# Designing a nanobody against an ArsR/SmtB family metalloregulator

The target is a metalloregulator ArsR/SmtB family transcription factor from Peptostreptococcaceae.

Target sequence: MGKCIKCFDNNSLKNKVKEESLYYLAELFKICGDINRIKILFGLSEGEMCVCDIVNLLGMTQSAVSHQLRILKQSRLVKARKQGKSVYYSLDDNHIRQIFNCGLCHIEEKENY

Starting nanobody, numbered sequentially rather than by an antibody scheme: QVQLVESGGGSVQAGGSLRLSCAASGSTRRLHIKAWFRQAPGKGREGVAVIAFGQNYSDAVKGRFTISQDNAKNTLYLQMNSLKPEDTAMYYCAARNGFGVASLDRLASSADYWGQGTQVTVSS

Structure prediction before any mutation:
Amino acid sequence: MGKCIKCFDNNSLKNKVKEESLYYLAELFKICGDINRIKILFGLSEGEMCVCDIVNLLGMTQSAVSHQLRILKQSRLVKARKQGKSVYYSLDDNHIRQIFNCGLCHIEEKENY
Amino acid sequence: QVQLVESGGGSVQAGGSLRLSCAASGSTRRLHIKAWFRQAPGKGREGVAVIAFGQNYSDAVKGRFTISQDNAKNTLYLQMNSLKPEDTAMYYCAARNGFGVASLDRLASSADYWGQGTQVTVSS
Repeated sequence: MGKCIKCFDNNSLKNKVKEESLYYLAELFKICGDINRIKILFGLSEGEMCVCDIVNLLGMTQSAVSHQLRILKQSRLVKARKQGKSVYYSLDDNHIRQIFNCGLCHIEEKENY
Repeated sequence: QVQLVESGGGSVQAGGSLRLSCAASGSTRRLHIKAWFRQAPGKGREGVAVIAFGQNYSDAVKGRFTISQDNAKNTLYLQMNSLKPEDTAMYYCAARNGFGVASLDRLASSADYWGQGTQVTVSS
């Protein structure tokens, strides 16, 4: 369990947000609203993983995992790098990790009592 | 820090069943990847099954073995059905902190903790 990290600097951000950005933010959360994609993002929160490790982590087929990774990559939630014949995935940037950890922190507050 | 202790090994006739257990003690909360390995005499250690969010199995045991866990008891299980003489081996419990490596081939060199093993012998 990670600690919740404050993500925004208050009122100055609200005044700069374009309405277009709100539509993209809604789409980002829509993509995250799948249990298998959440499991992938949680696995990647601690570092990069190759496709074979993600397959074993989920107990799914390679084609099903690759499909989920394509969706996540197209949405810029994850990024890929090649090393030899292996492809490694990681969270696209620190903001994605922070969003995920804040969500978990919120969900697990009841567990800490 | 973490101790893993296997039990449930023994001798059984081909076609029989055994259930292995691996009790974990210590700082177990970060053990997200758990697995069973085995080593037959004169052979290298090979992966049998891994469990995390889901499960995966080596081809040699798929359909016959089932990995499971009871997190309340910090115990990992391997239900072995339809045993064959080639399943004869020392069986090891292994665990890893975090998520970074979950494939059986890579986990053999990256597991953080290993048990001492329990012998399974399958006679014809």

Every structure and outcome here is a computed prediction, untested in the laboratory.

## 1. L104Y

Q: What does L104Y, in the binder's CDR3, do to the starting design?

A: It brings a large predicted gain, and this mutant becomes the working design. L104 has no lasting contact with the target, and Y104 only grazes target N56, so the ring itself adds little surface.

More happens nearby. The backbones of binder G100 and A102 gain hydrogen bonds to target E46 and N56, respectively, and binder S103 now packs against target D53, while binder F99 loses touch with target G43. Tyrosine may help by settling the loop so that its neighbours meet the target better.

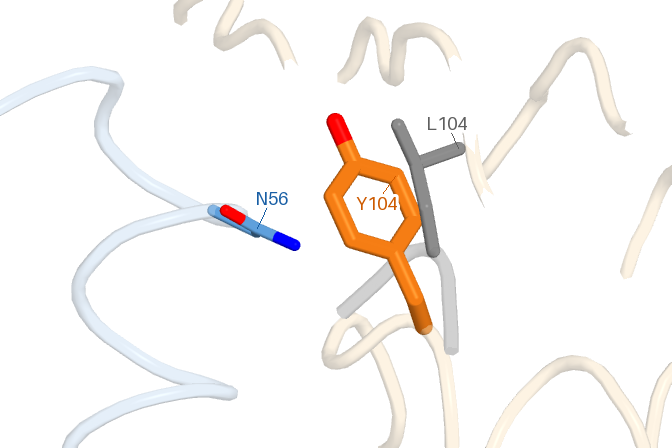
L104Y beside target N56, with the old side chain in gray, the new one in orange and target residues in blue. Dashes in these pictures mark polar contacts in a single prediction; only those that persist from model to model count as bonds in the text.

## 2. Y104K

Q: How does the same position respond to lysine, in Y104K?

A: The mutant is far inferior by the score. The light touch of Y104 on target N56 gives way to a complex with no reliable pose. A flexible, charged chain presumably cannot support the loop as the aromatic ring does, and Y104 stays.

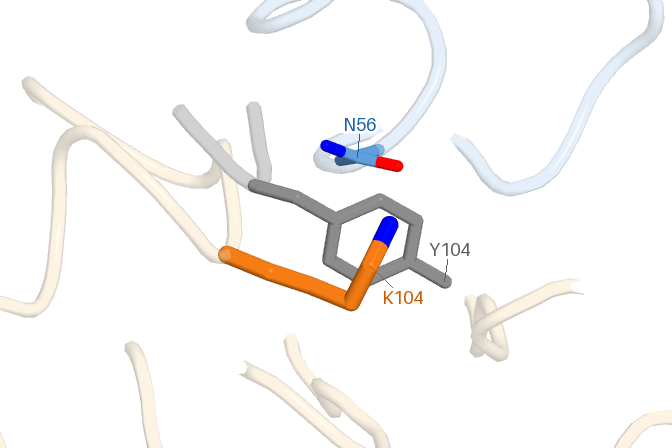
Y104K near target N56.

## 3. G100M

Q: What follows when G100M adds a side chain in CDR3?

A: A large predicted loss follows. Binder G100 hydrogen-bonds to target E46 through its backbone, whereas the methionine mutant cannot be placed with confidence. Glycine reaches backbone angles that other residues find costly, and this bond may depend on that freedom.

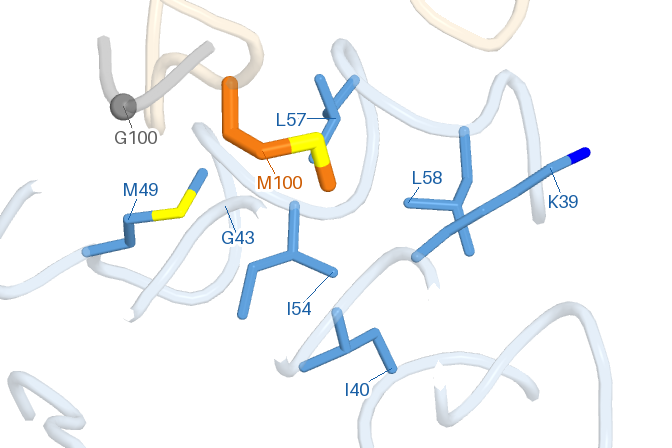
G100M laid onto the earlier design's pose, among target residues including K39, G43, M49 and L57.

## 4. G100L

Q: And with a branched side chain there, G100L?

A: This mutant is also predicted to bind much more weakly. No dependable pose emerges to replace the one in which G100 bonds to target E46. Since straight and branched chains both fare badly, giving up glycine is the likely problem, and the working design keeps it.

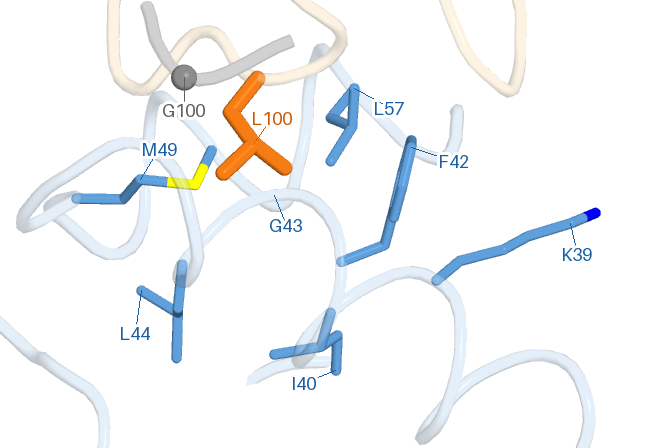
G100L laid onto the earlier design's pose, among target residues including F42, G43, M49 and L57.

## 5. I33L

Q: In CDR1, what comes of exchanging one isomer for another with I33L?

A: The change is predicted to destabilize the complex severely, so I33 remains. Neither residue holds a steady contact with the target, and the contacts do not explain the result. Isoleucine branches closer to the backbone, which might matter for packing within the nanobody.

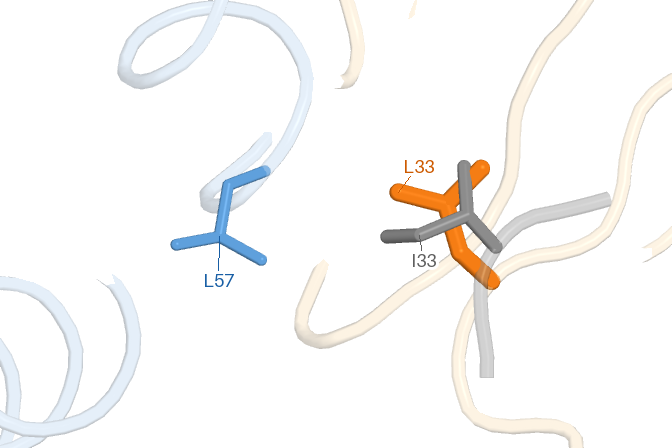
I33L with target L57 nearby.

## 6. R106K

Q: R106K exchanges one positive side chain for another in CDR3. How does it fare?

A: By the score it is far inferior, and R106 is retained. Both arginine and lysine pack against target D53 and form a salt bridge with it, but elsewhere binder F53 loses its packing on target F42. Charge alone is evidently insufficient. Arginine's broad, flat guanidinium group may hold the binder in an orientation that lysine's small amine cannot.

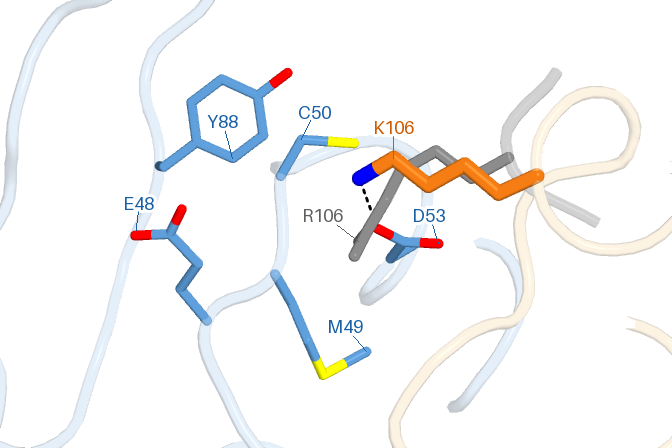
R106K with target D53 and the nearby E48, M49, C50 and Y88.

## 7. S103L

Q: What is the effect of S103L, which puts a hydrophobic residue in place of a polar one in CDR3?

A: The effect is a large predicted loss. Binder S103 nestles against target C52 and D53, hydrogen-bonding to D53 through both backbone and side chain. With leucine the pose becomes uncertain. Removing the hydroxyl and pressing a bulky, greasy group toward a carboxylate probably accounts for this, and serine stays.

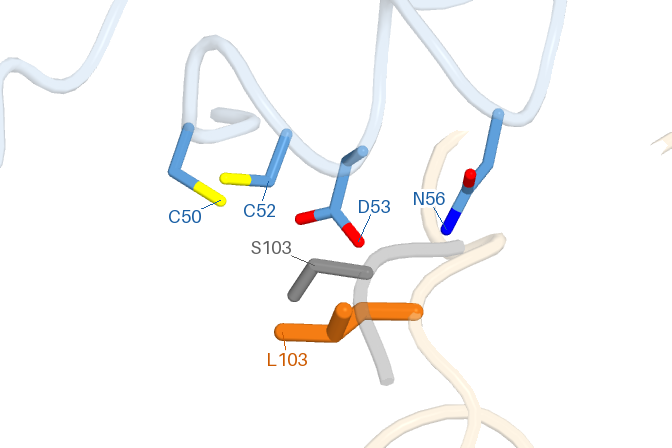
S103L beside target C50, C52, D53 and N56.

## 8. F99V

Q: How does the complex respond when F99V shrinks a hydrophobic side chain in CDR3?

A: It is predicted to be more stable, and this mutant takes over as the working design. Binder F99 packs against target F42, E46 and L57. Valine gives up the packing on E46 but keeps the hydrophobic contacts with F42 and L57, along with the backbone hydrogen bond to E46.

Binder R96 now forms a salt bridge with target E46, and binder R106 gains a hydrogen bond to the backbone of target E48. A plausible reading is that compact valine covers the hydrophobic patch while leaving the acidic E46 accessible to a charged partner.

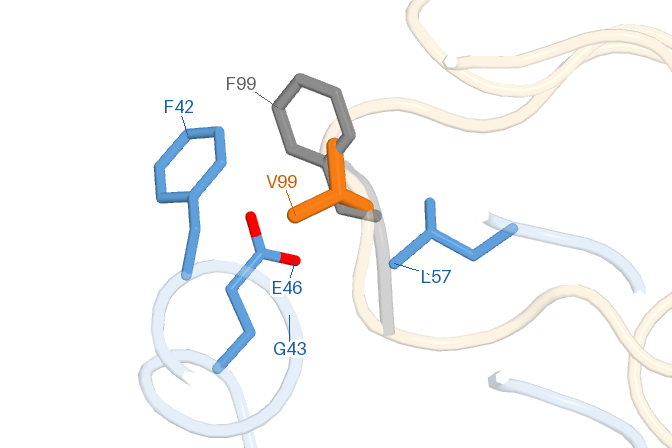
F99V facing target F42, G43, E46 and L57.

## 9. Q55H

Q: Moving to CDR2, what does Q55H do?

A: It leaves the score essentially level. Glutamine and histidine each just brush G59, in a loop of the target. The position seems to lie at the rim of the interface, where either polar side chain serves, and the working design keeps Q55.

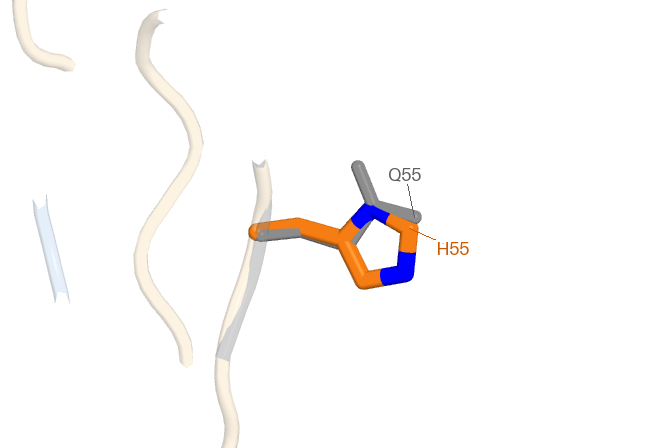
Q55H, with no target residue close enough to be drawn.

## 10. S109G

Q: What happens when S109G removes a small side chain from CDR3?

A: The mutant is predicted to bind far more weakly and is set aside. Binder S109 makes no persistent contact with the target, yet with glycine no trustworthy pose is found. Lost contacts cannot explain this; perhaps the extra flexibility loosens the loop.

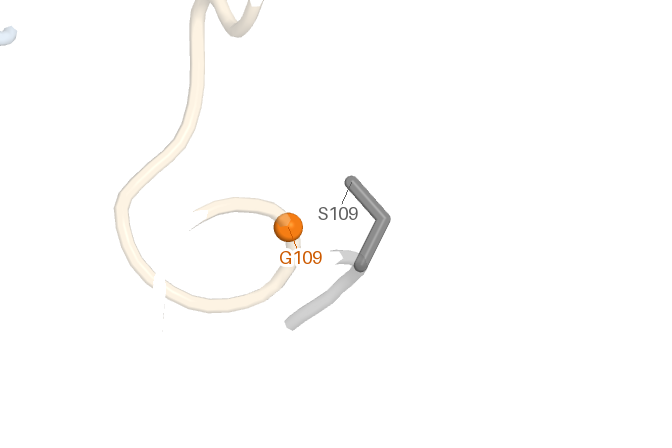
S109G, with no target residue near enough to appear.

## 11. N97P

Q: What about proline early in CDR3, with N97P?

A: Proline is predicted to destabilize the complex greatly, so N97 stays. The asparagine has no steady target contact, but the mutant lacks a credible pose, which suggests an indirect cause. Proline restricts the backbone and removes its amide hydrogen, and could thereby distort the stretch between binder R96 and V99.

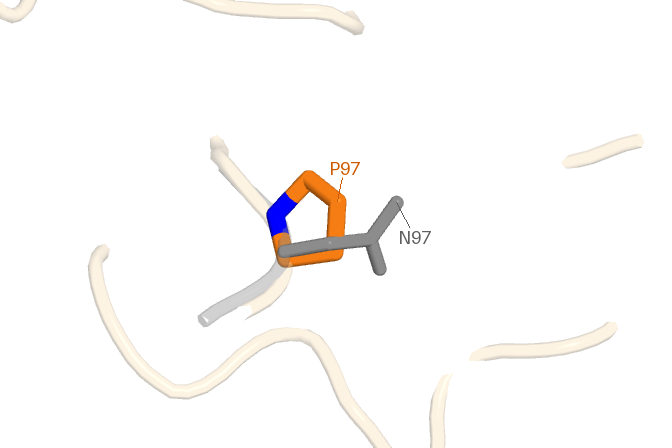
N97P laid onto the earlier design's pose, with no target residue close enough to be drawn.

## 12. F53Q

Q: How does F53Q, from aromatic to polar in the binder's CDR2, compare with the working design?

A: It is far inferior by the score. Binder F53 lies against K39, F42 and L57 on the target's helices, and its backbone hydrogen-bonds to the backbone of L57. The glutamine mutant has no well-defined pose. An amide is probably a poor substitute for a flat, nonpolar ring on this largely hydrophobic surface.

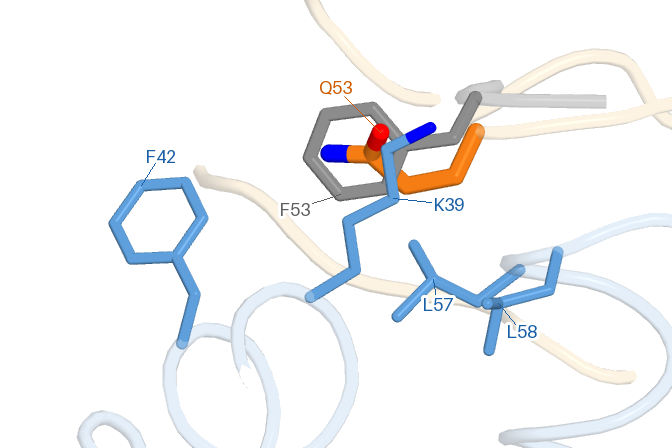
F53Q laid onto the earlier design's pose, beside target K39, F42, L57 and L58.

## 13. F53L

Q: What if that position takes an aliphatic side chain, as in F53L?

A: The result is again a large predicted loss. Where phenylalanine spans target K39, F42 and L57, leucine yields no convincing placement of the binder. Being hydrophobic appears not to be enough, and the ring's reach and flat shape may matter too. F53 is kept.

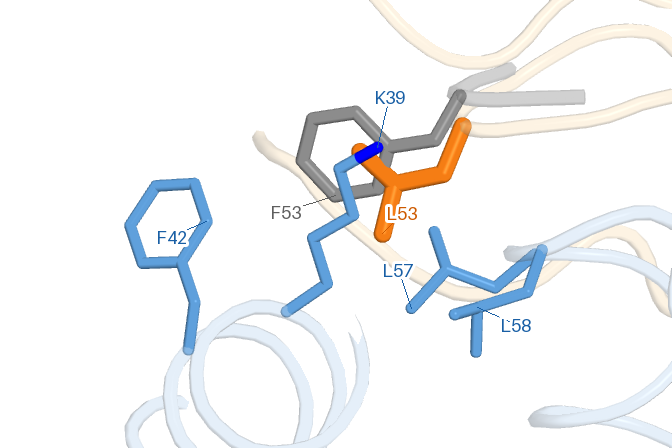
F53L laid onto the earlier design's pose, beside target K39, F42, L57 and L58.

## 14. V99L

Q: Back in CDR3, what does one extra carbon do in V99L?

A: The mutant is predicted to bind more weakly, and V99 stays. Leucine retains the backbone hydrogen bond to target E46 and the packing on target L57, but loses valine's contact with target F42. The hydrogen bond from binder R106 to the backbone of target E48 also disappears. That bond is absent with phenylalanine as well, suggesting that short, beta-branched valine seats the loop better than either larger residue.

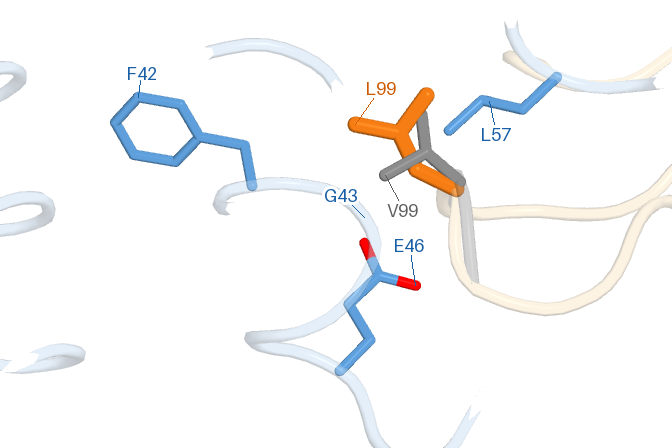
V99L facing target F42, G43, E46 and L57.

## 15. F53Y

Q: Where does F53Y, which adds a hydroxyl to the CDR2 ring, leave the design?

A: It leaves it far inferior by the score, so F53 is retained. The phenylalanine rests on target K39, F42 and L57, but the tyrosine mutant cannot be positioned with any certainty. The hydroxyl may lack room or a bonding partner. Together with glutamine and leucine, this points to a site selective for both shape and nonpolar character.

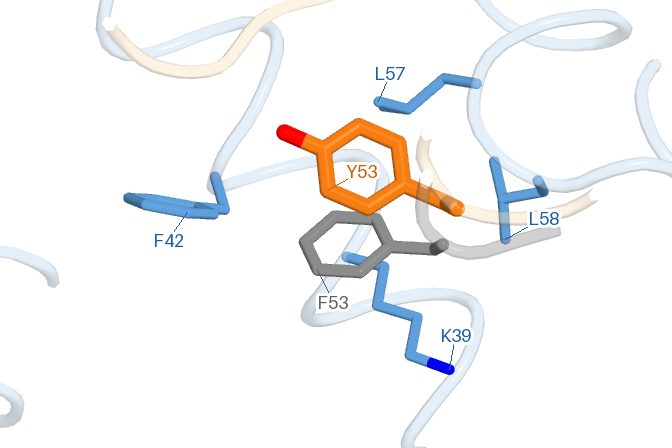
F53Y laid onto the earlier design's pose, beside target K39, F42, L57 and L58.

## 16. Y104E

Q: How does an acidic side chain fare in CDR3, with Y104E?

A: It gives a plain predicted loss, and Y104 remains. Glutamate skims target N56 much as tyrosine does, so the contacts offer no explanation. Leucine, lysine and glutamate all trail tyrosine here, which fits the idea that the ring helps organize the loop.

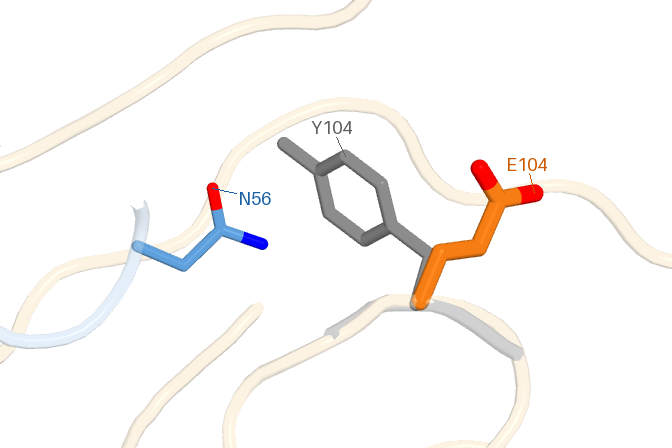
Y104E near target N56.

## 17. G100Y

Q: What does an aromatic residue do in place of the CDR3 glycine, in G100Y?

A: It is predicted to destabilize the complex, and G100 is kept. Tyrosine does find a place, packing against target E46, G47 and M49. However, the backbone hydrogen bond from this position to target E46 is lost, as is the salt bridge from binder R96 to E46. A side chain can therefore fit, but apparently at the cost of the polar arrangement that glycine allows.

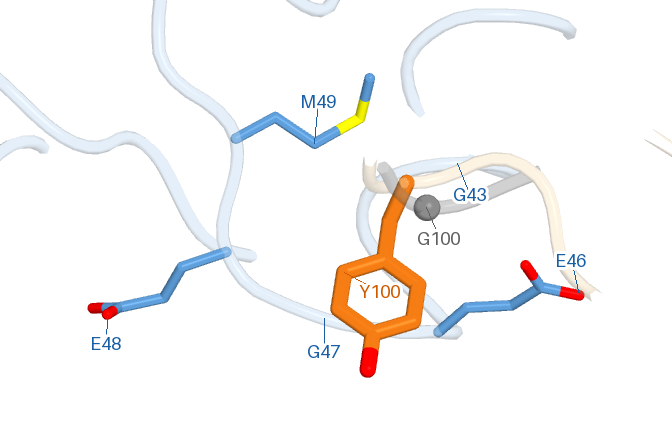
G100Y beside target G43, E46, G47, E48 and M49.

## The resulting design

The best design overall is L104Y+F99V. It is far superior to the start by the score, although confidence in its predicted interface is only moderate.

Final sequence: QVQLVESGGGSVQAGGSLRLSCAASGSTRRLHIKAWFRQAPGKGREGVAVIAFGQNYSDAVKGRFTISQDNAKNTLYLQMNSLKPEDTAMYYCAARNGVGVASYDRLASSADYWGQGTQVTVSS

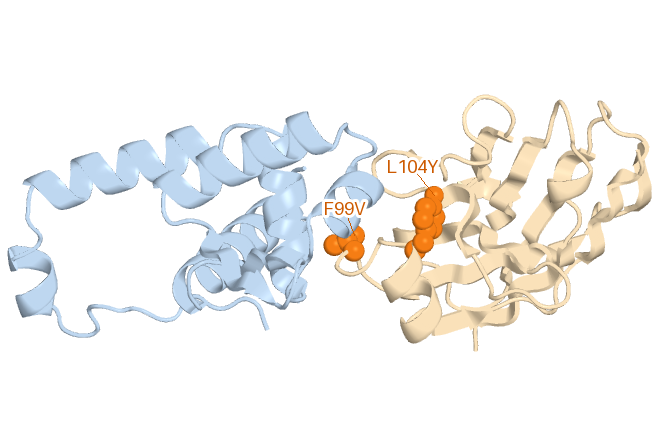
The whole final complex, with the target in pale blue, the binder in pale orange and the side chains changed by L104Y+F99V as orange spheres.

## What this target wants from a binder

The predictions favor precise hydrophobic packing on the helical patch around target F42 and L57. Binder position 53 does best with phenylalanine and position 99 with compact valine. Binder A52 and A102 also rest on target L57, and the backbones of binder F53 and G54 hydrogen-bond to its backbone.

They also favor polar partners for the target's acidic residues. Target D53 is held by the small hydroxyl side chain of binder S103, the backbones of A102 and S103, and binder R106, which also reaches the backbone of target E48. Target E46 pairs with binder R96 and the backbones of V99 and G100, with glycine preferred at 100. Target N56 is met by binder V50, N56 and A102.

At the edge, tyrosine is favored at binder position 104, probably for shaping CDR3, while position 55 accepts glutamine or histidine.

The predictions argue against larger side chains at binder positions 99, 100 and 103, charges at 104, and even the close substitutions F53Y and R106K. They also discourage treating residues without target contacts as free to vary, since I33L, N97P and S109G each carry a large predicted loss.